# Fitting a nanobody to a reductase C-terminal domain

The target is a reductase C-terminal domain-containing protein from Verrucomicrobiota, possibly just one domain of it. The binder is a 126-residue nanobody.

Target sequence: MPYFWTEMFDLRLEFVGDFSLRPTRVALQGTYARKKFVARYYQGDRLRALLLSQAAPREVEAAKAELRTALGK

Starting nanobody: QVQLVESGGGLVQAGGSLRLSCAASGRTSSIFEVGWFRQAQGKEREFVATIIVSLEYTYYTNSVKGRFTISRDDATNTVYLQMNSLKPEDTAIYYCAARPPSGYGRPYLTSSYDYWGQGTQVTVSS

A model of the two together, with the target as the first chain:
């Protein structure tokens, strides 16, 4: 499962899954104003990737588990 | 293969406005993020603003916050930089750049971007 992270000034962004394809839908949980959010990237109804901002380690592990379940792993 | 073409630069008086365009063509589905950079004469290229295109999440360097707005037109694969309240210190060649999703490099570093336009000159007279 692809995983990487980057920093943008005051944000830590974490990338879980496959960002190589244009999503058909992106669902946002949280807000940009709070700088804490999770964006779920879908191809049709299939979850392909999550982008997390300012996430705790357990939130990242939960995101990985969510994606494994969606991919049938 | 992504090609980027900037347009909209020119000469403007201080306090004026310009809108820059960054038109993308080719394999545009690989583009995750588009950034604007600028280079004044005798200086290094510096970060101005960026947008994560799928989220329209934006970030600005401090000196342009409140004056510049980055946006995207979904239909045309074009990213814009609206520049208001221009100052002589905004004079520079402005470049757009695009990157795929990556854990290497940072979005405000020039080395993080795979594709670059040729640049468009913005000159702000006092």
């Amino acid at each position: 499962m692809p995983y990487f992270w980057t920093e943008m000034f005051d944000l830590r962004l974490e990338f879980v899954g496959d960002f190589s394809l244009r999503p058909t839908r992106v669902a946002l949980q949280g807000t940009y104003a709070r700088k804490k959010f999770v964006a779920r990237y879908y191809q049709g109804d299939r979850l392909r990737a999550l982008l997390l901002s300012q996430a705790a380690p357990r939130e990242v592990e939960a995101a990985k588990a969510e994606l494994r379940t969606a991919l049938g792993k | 293969q992504v090609q980027l073409v900037e347009s909209g630069g020119g000469l403007v008086q201080a306090g004026g406005s310009l809108r820059l365009s960054c038109a993308a063509s080719g394999r545009t589905s690989s583009i995750f993020e588009v950034g604007w950079f600028r280079q004044a004469q005798g200086k290094e290229r510096e970060f101005v603003a960026t947008i994560i295109v799928s989220l329209e999440y934006t970030y600005y360097t401090n000196s342009v916050k409140g004056r510049f707005t980055i946006s995207r037109d979904d239909a045309t694969n074009t990213v814009y930089l609206q520049m208001n309240s221009l100052k002589p210190e905004d004079t520079a060649i402005y470049y757009c750049a695009a990157r795929p999703p990556s854990g290497y490099g940072r979005p405000y570093l020039t080395s993080s971007y795979d594709y670059w336009g040729q640049g468009t000159q913005v000159t702000v007279s006092s």

The target site is largely hydrophobic and built mostly from strands and loops. It includes a strand from Phe4 to Met8, neighbouring Phe9, a loop from Phe19 to Pro23, and the side chains of Leu11, Leu13, Phe15, Tyr32, Phe37, Tyr41 and Leu51. Numbering is sequential along each chain and follows no antibody scheme.

All structures and binding effects here come from computer models, and none is measured. Each design makes replacements in the template, the best nanobody so far, within its binding loops: CDR1, CDR2 and CDR3.

## CDR2 and the target's Phe19 loop

Should Ser54 to Asn be considered a gain-of-binding replacement?

Prediction: Yes, it gains binding. Ser54 hydrogen-bonds to target Tyr41, whereas Asn54 bonds to the backbone of target Phe19 and Ser20 and rests against Leu21 and Arg22. An amide plausibly suits the loop's exposed backbone, although the whole nanobody shifts and other contacts change too. Asn54 enters the template.

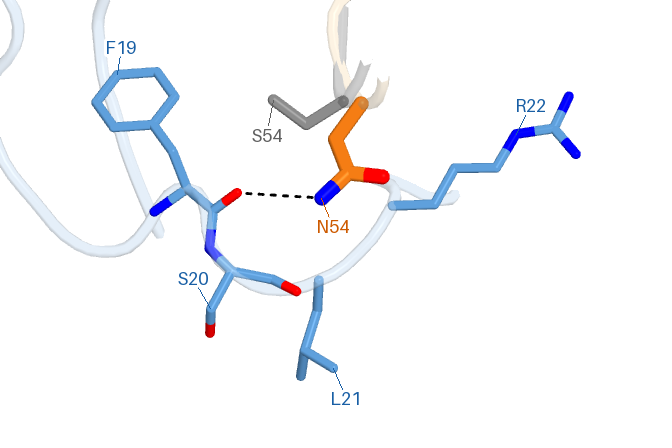
Ser54 to Asn near target Phe19, Ser20, Leu21 and Arg22, with the old binder laid onto the new pose, the old side chain gray, the new one orange and target residues blue. Each close-up shows one of several predicted models, with close polar atoms joined by dashes; only those that persist from model to model count as bonds in the text.

## CDR3, CDR1 and the target's Phe4 strand

Does Tyr104 to Gly make this nanobody a weaker binder?

Prediction: Yes, a weaker binder. The tyrosine ring lies against target Trp5, which glycine hardly reaches. New hydrogen bonds form elsewhere, to target Trp5 and Thr6, but apparently do not repay the packing lost here and at target Phe9, Phe19 and Leu21. The template is unchanged.

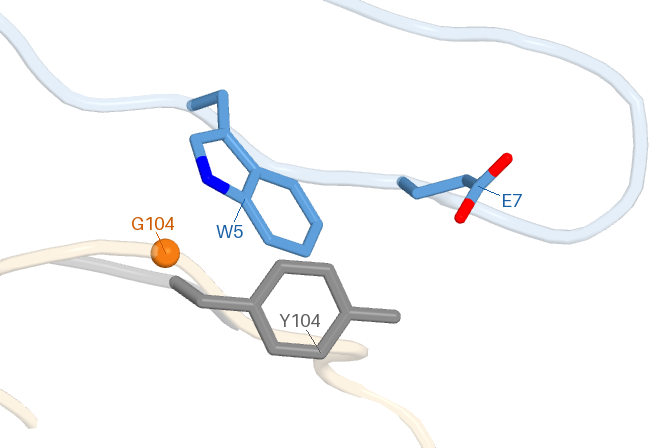
Tyr104 to Gly, with target Trp5 and Glu7.

Compared with the template, does combining Asn54 to Gly, Gly105 to Arg and Pro107 to Phe improve binding?

Prediction: No, binding declines sharply. In the template, Asn54 holds the target loop, Gly105 pairs backbone to backbone with target Glu7, and Pro107 sits against target Thr6 and Met8. The new design cannot be placed reliably, so its contacts cannot show which replacement is responsible. It is set aside.

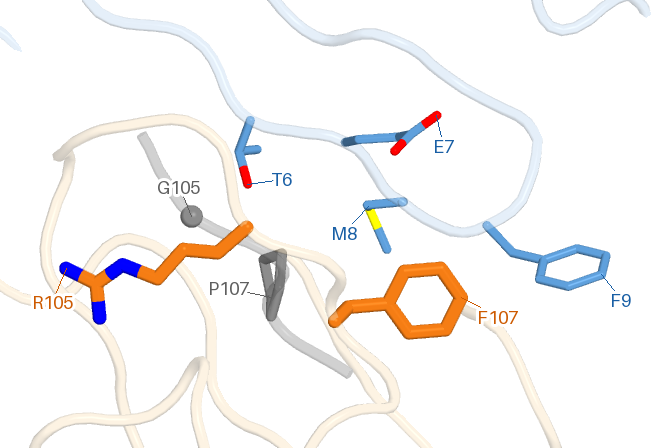
Pro107 to Phe and Gly105 to Arg, with target Thr6, Glu7, Met8 and Phe9.

What does Glu33 to Val do to affinity for the target?

Prediction: It reduces it greatly. Glu33 only grazes target Met8, yet with valine the model finds no convincing bound arrangement. The contacts do not explain so large a loss. Glu33 stays.

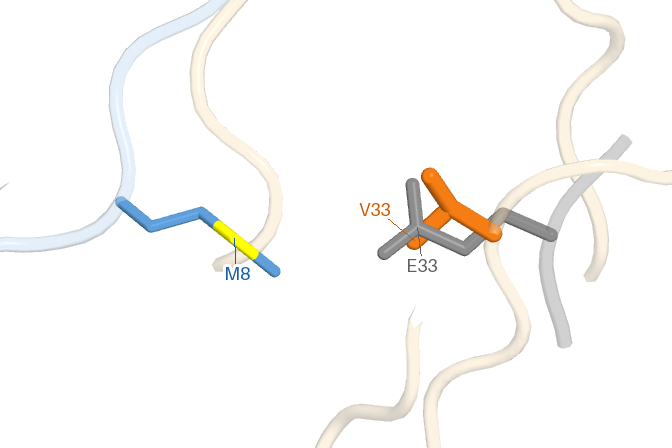
Glu33 to Val, with target Met8.

Does Gly105 to Arg, on its own, count as a gain of binding?

Prediction: No, it loses a great deal of binding. Glycine lies close enough to target Glu7 for their backbones to hydrogen-bond, while the arginine design has no dependable placement. A long, charged side chain may be hard to accommodate so near the strand. The template stands.

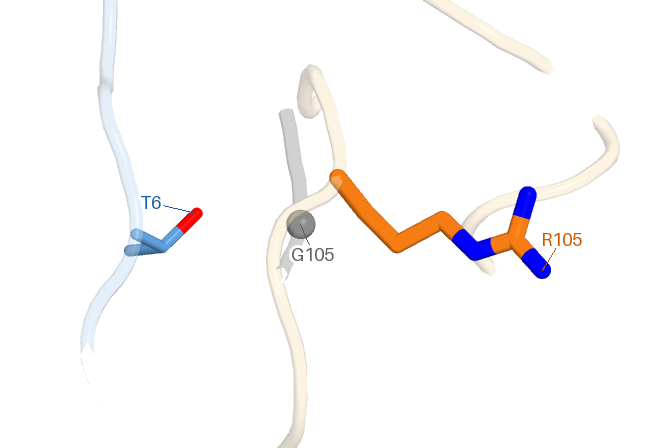
Gly105 to Arg, with target Thr6.

Would Pro101 to Ile weaken the binder?

Prediction: Yes, it is weaker. Proline contacts target Phe4, while isoleucine meets target Phe15 and Phe19 in a shifted pose. Some contacts are gained, but binder Phe32 leaves target Phe4 and Phe19, and binder Ile52 leaves target Phe15. The new side chain may be displacing useful packing by its neighbours. Pro101 is kept.

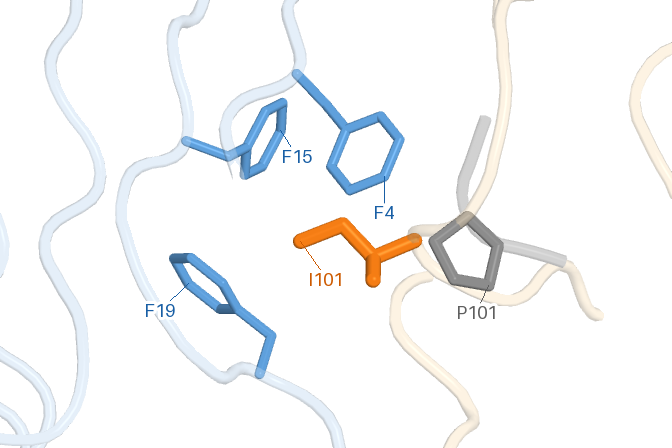
Pro101 to Ile, with target Phe4, Phe15 and Phe19.

Does the Ser102 to Phe version bind better than the template?

Prediction: No, binding declines. Serine only brushes target Phe4. An added ring might seem a natural partner for that aromatic residue, but the modelled complex becomes uncertain, leaving the cause unclear. Ser102 remains.

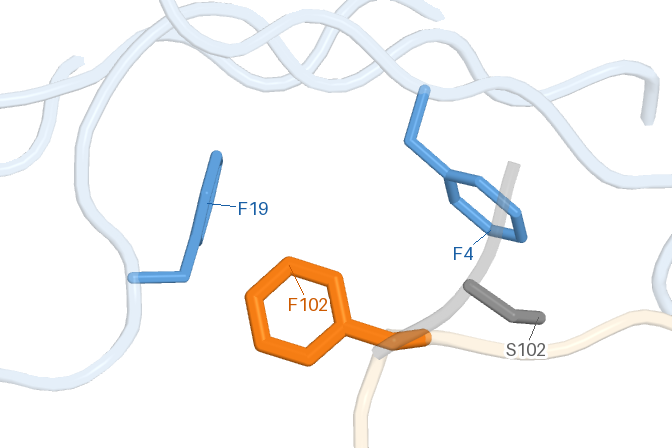
Ser102 to Phe, with target Phe4 and Phe19.

## CDR2 beside target Arg22

How does Glu56 to Asp affect affinity?

Prediction: It raises it. Glu56 forms a salt bridge with target Arg22. Aspartate keeps the negative charge on a shorter side chain and makes no consistent target contact in this design, so the contacts do not account for the gain. Asp56 joins Asn54 in the template.

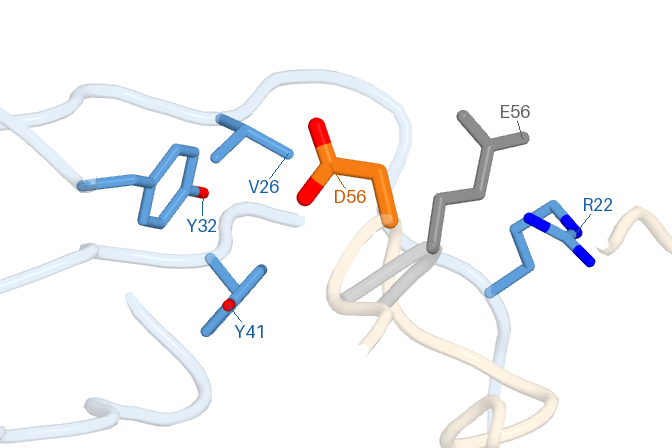
Glu56 to Asp, with target Arg22, Val26, Tyr32 and Tyr41.

## The hydrophobic patch and the strand edge

Is Tyr57 to Phe with Arg106 to Ser and Tyr108 to Asn a gain-of-binding design?

Prediction: No, it loses binding heavily. In the template, Tyr57 nestles against a patch of target Leu13, Tyr32, Phe37 and Leu51. Binder Arg106 forms a salt bridge with target Glu7, and Tyr108 covers target Met8 and Phe9. No trustworthy pose emerges after the replacements. Losing a charge pair and a ring together could be the cause, but their effects are not separated. The design is dropped.

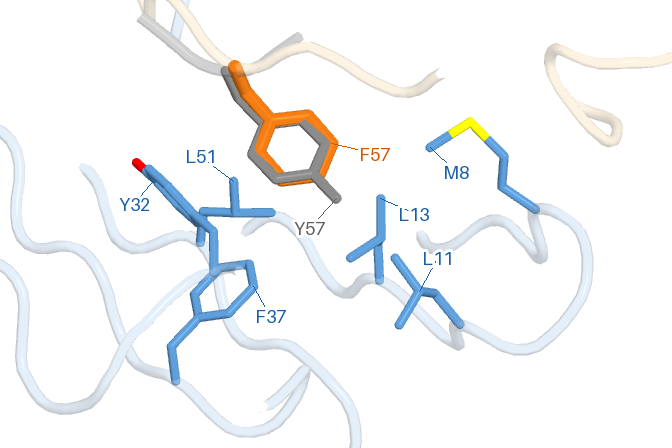
Tyr57 to Phe, with target Met8, Leu11, Leu13, Tyr32, Phe37 and Leu51.

Is the nanobody a weaker binder with Gly105 to Leu?

Prediction: Yes, it binds more weakly. In the current template, Gly105 makes backbone hydrogen bonds with target Trp5 and Glu7. Leucine keeps only the link to Glu7, and binder Tyr104 comes away from Trp5, which suggests that bulky neighbours compete for room here. The template does not change.

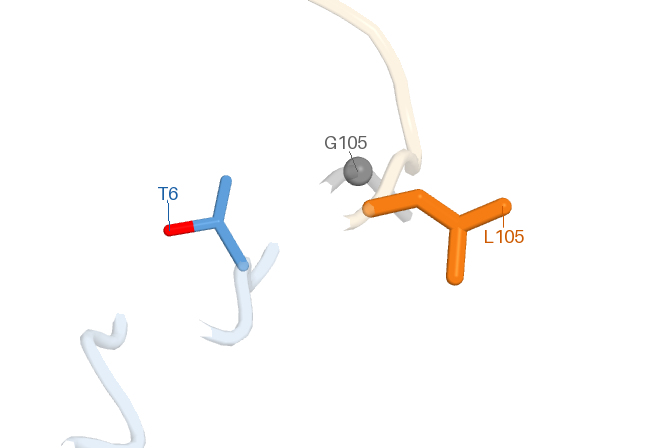
Gly105 to Leu, with target Thr6.

Against the template, is binding improved by Tyr57 to Phe, Gly105 to Leu and Tyr108 to Gly together?

Prediction: No, it declines steeply. Phe57 holds most of the patch but loses target Tyr32. Leu105 bonds to target Thr6 in place of the backbone pairing with Trp5 and Glu7, and Gly108 gives up the packing against target Met8 and Phe9. The missing ring is a likely contributor, though it is not isolated. This design is also discarded.

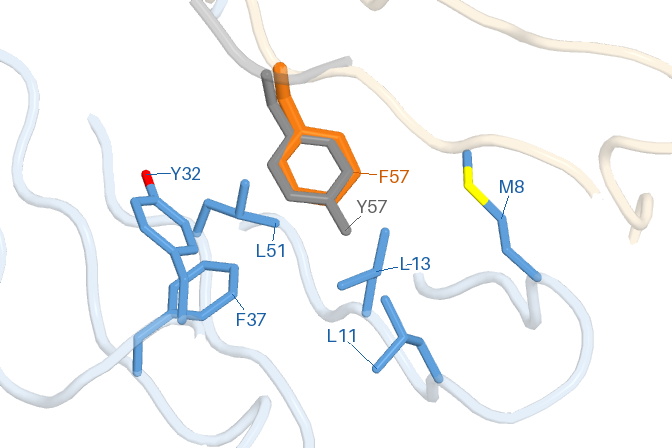
Tyr57 to Phe, with target Met8, Leu11, Leu13, Tyr32, Phe37 and Leu51.

What happens to affinity with Tyr104 to Gly, Gly105 to Leu and Pro107 to Ala?

Prediction: It falls. The new residues all make backbone hydrogen bonds along the target strand from Trp5 to Glu7. Gone, however, are the tyrosine's side-chain contacts with target Trp5 and Glu7 and the proline's packing against target Thr6. Backbone bonds may be poor compensation, since they largely replace bonds to water. The template is retained.

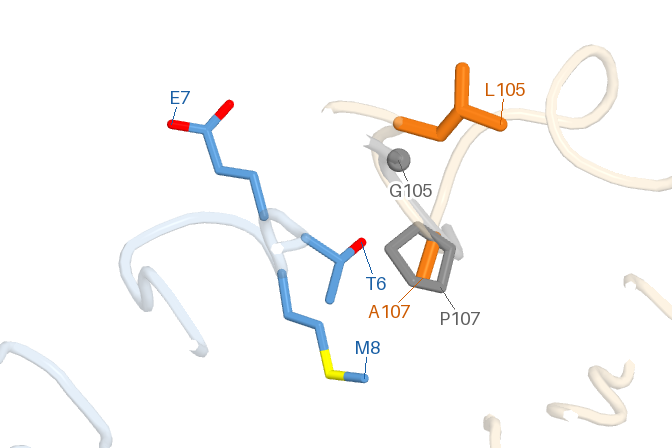
Gly105 to Leu and Pro107 to Ala, with target Thr6, Glu7 and Met8.

Should Pro107 to Ala alone be considered a gain of binding?

Prediction: No, it is a large loss. Alanine still touches target Met8 and, having the backbone NH that proline lacks, can pair with target Glu7. It no longer packs against target Thr6, though. Proline's ring probably supplies both a close fit and a restraint on the loop's shape. Pro107 stays.

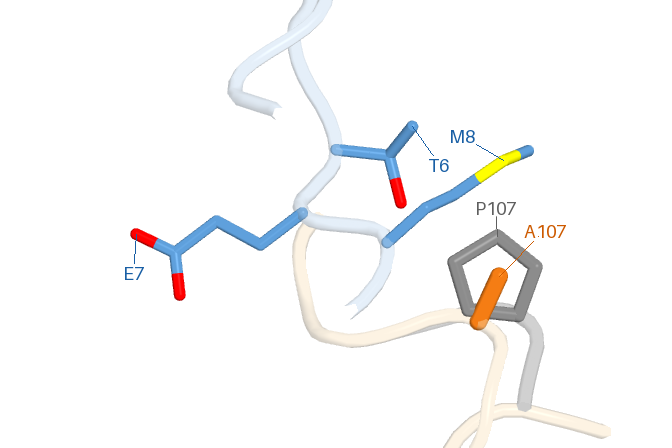
Pro107 to Ala, with target Thr6, Glu7 and Met8.

Do Tyr57 to Phe, Tyr104 to Gly and Gly105 to Leu together make a weaker binder?

Prediction: Not weaker; stronger, in fact. Phe57 meets the same target residues as tyrosine, so that packing does not need the hydroxyl. Gly104 gives up its hold on the target, while Leu105 takes over the packing against target Trp5 and keeps the backbone bond to Glu7, though not the one to Trp5.

Gly104 and Leu105 each lower predicted binding when tried alone. Together they may work because removing the ring makes room for leucine, but the share owed to Phe57 is unknown. All three enter the template.

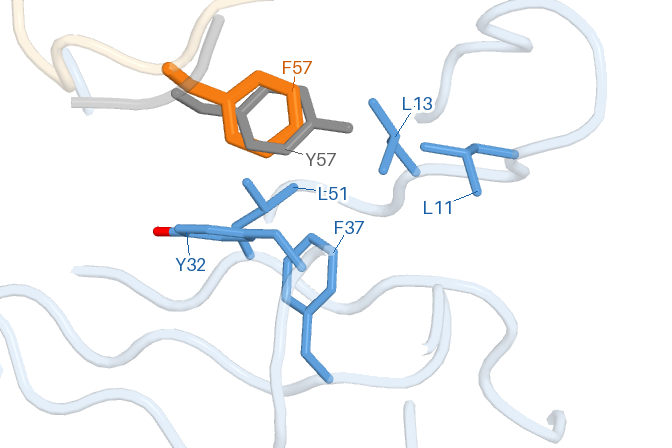
Tyr57 to Phe, with target Leu11, Leu13, Tyr32, Phe37 and Leu51.

## Around target Met8 and Phe15

Does a design with Pro107 to Ala, Tyr108 to Gly and Ser112 to Asp improve on this template?

Prediction: No, binding declines greatly. Ala107 trades packing against target Thr6 for a backbone bond to Glu7. Gly108 loses target Met8 and scarcely reaches Phe9, while binder position 112 has no lasting contact before or after. Hydrogen bonds appear elsewhere, to target Thr6 and Asp10, yet seem unable to make up for the rings. None of these replacements is kept.

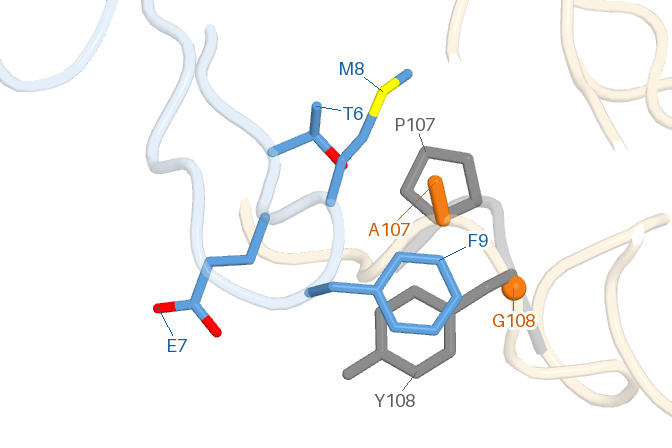
Pro107 to Ala and Tyr108 to Gly, with target Thr6, Glu7, Met8 and Phe9.

What does Ile52 to Leu do to affinity?

Prediction: It reduces it sharply. Both isomers touch target Phe15, but with leucine, binder Tyr59 loses target Leu11 and binder Pro107 loses target Thr6. Moving the side chain's branch point may disturb the surrounding packing. Ile52 remains.

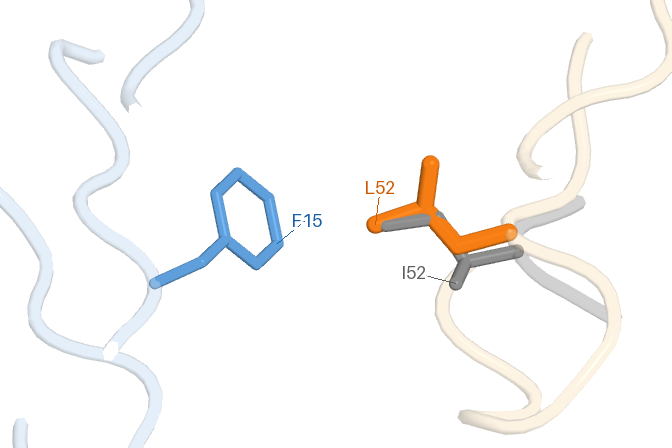
Ile52 to Leu, with target Phe15.

With Phe57, Gly104 and Leu105 now in the template, is Pro107 to Ala a gain-of-binding replacement?

Prediction: No, it again loses much binding. Alanine keeps target Met8 and bonds to the Glu7 backbone, but the packing against Thr6 disappears. Binder Arg99 and Leu105 add hydrogen bonds to that threonine without rescuing the design, which supports a role for the proline ring itself. The template keeps Pro107.

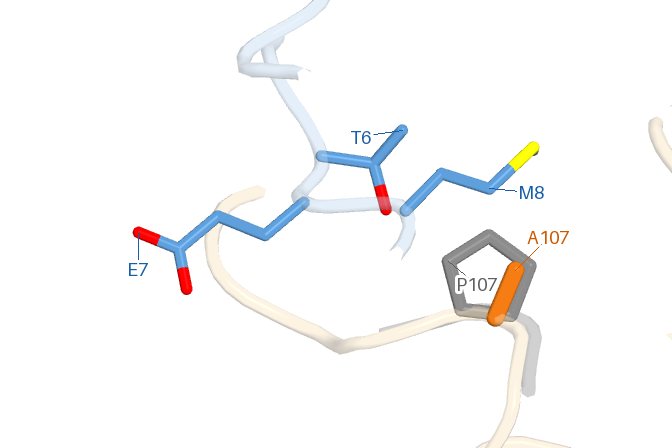
Pro107 to Ala, with target Thr6, Glu7 and Met8.

Would Glu33 to Val, Arg99 to Lys and Pro107 to Ala together weaken the binder?

Prediction: Yes, it is weaker. Glu33 and Arg99 make only glancing contact with the target, whereas Val33 and Lys99 both lean on target Phe4. Ala107 bonds to the target Glu7 backbone but packs against neither Thr6 nor Met8. Binder Ile52 and Phe57 pick up target Met8 as Tyr108 leaves it, and binder Pro101 loses target Phe4. The rearranged packing may partly offset the missing proline, but the template stays as it is.

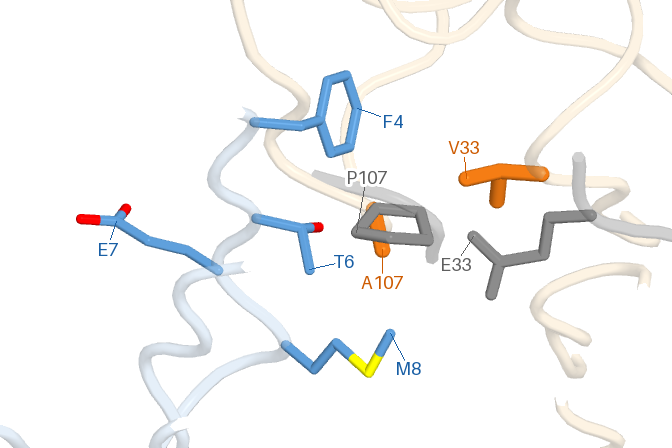
Pro107 to Ala and Glu33 to Val, with target Phe4, Thr6, Glu7 and Met8.

## The whole interface

The best design carries Ser54 to Asn, Glu56 to Asp, Tyr57 to Phe, Tyr104 to Gly and Gly105 to Leu. It is predicted to bind far better than the starting nanobody, with moderate confidence in the modelled interface.

Final nanobody: QVQLVESGGGLVQAGGSLRLSCAASGRTSSIFEVGWFRQAQGKEREFVATIIVNLDFTYYTNSVKGRFTISRDDATNTVYLQMNSLKPEDTAIYYCAARPPSGGLRPYLTSSYDYWGQGTQVTVSS

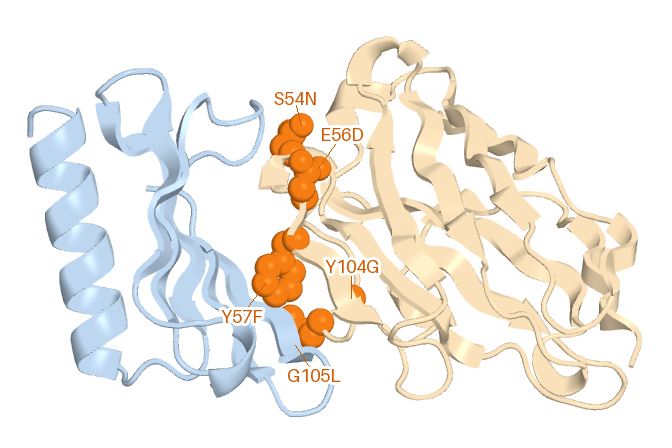
The final complex, with the target pale blue, the binder pale orange and side chains that differ from the start as orange spheres.

Across the target's hydrophobic face, the predictions favor closely fitted nonpolar side chains. Binder Phe32 covers target Phe4, Phe15 and Phe19, and an aromatic ring at binder position 57 meets target Leu13, Tyr32, Phe37 and Leu51. Shape appears to matter as well, since isoleucine is preferred to leucine at binder position 52.

At the target loop, they favor short polar side chains: Asn54 to bond with the backbone, and aspartate over glutamate at position 56. In the final model, binder Asp56 and Asp74 both form salt bridges with target Arg22.

Along the target strand, they favor backbone pairing supported by side-chain packing. That means prolines at binder positions 101 and 107, Tyr108 over target Met8 and Phe9, and Arg106 opposite target Glu7. Target Trp5 seems best served by one bulky side chain at binder position 104 or 105, with glycine beside it.

The predictions argue against arginine at binder position 105, phenylalanine at 102, valine at 33, and giving up well-packed rings merely for extra hydrogen bonds.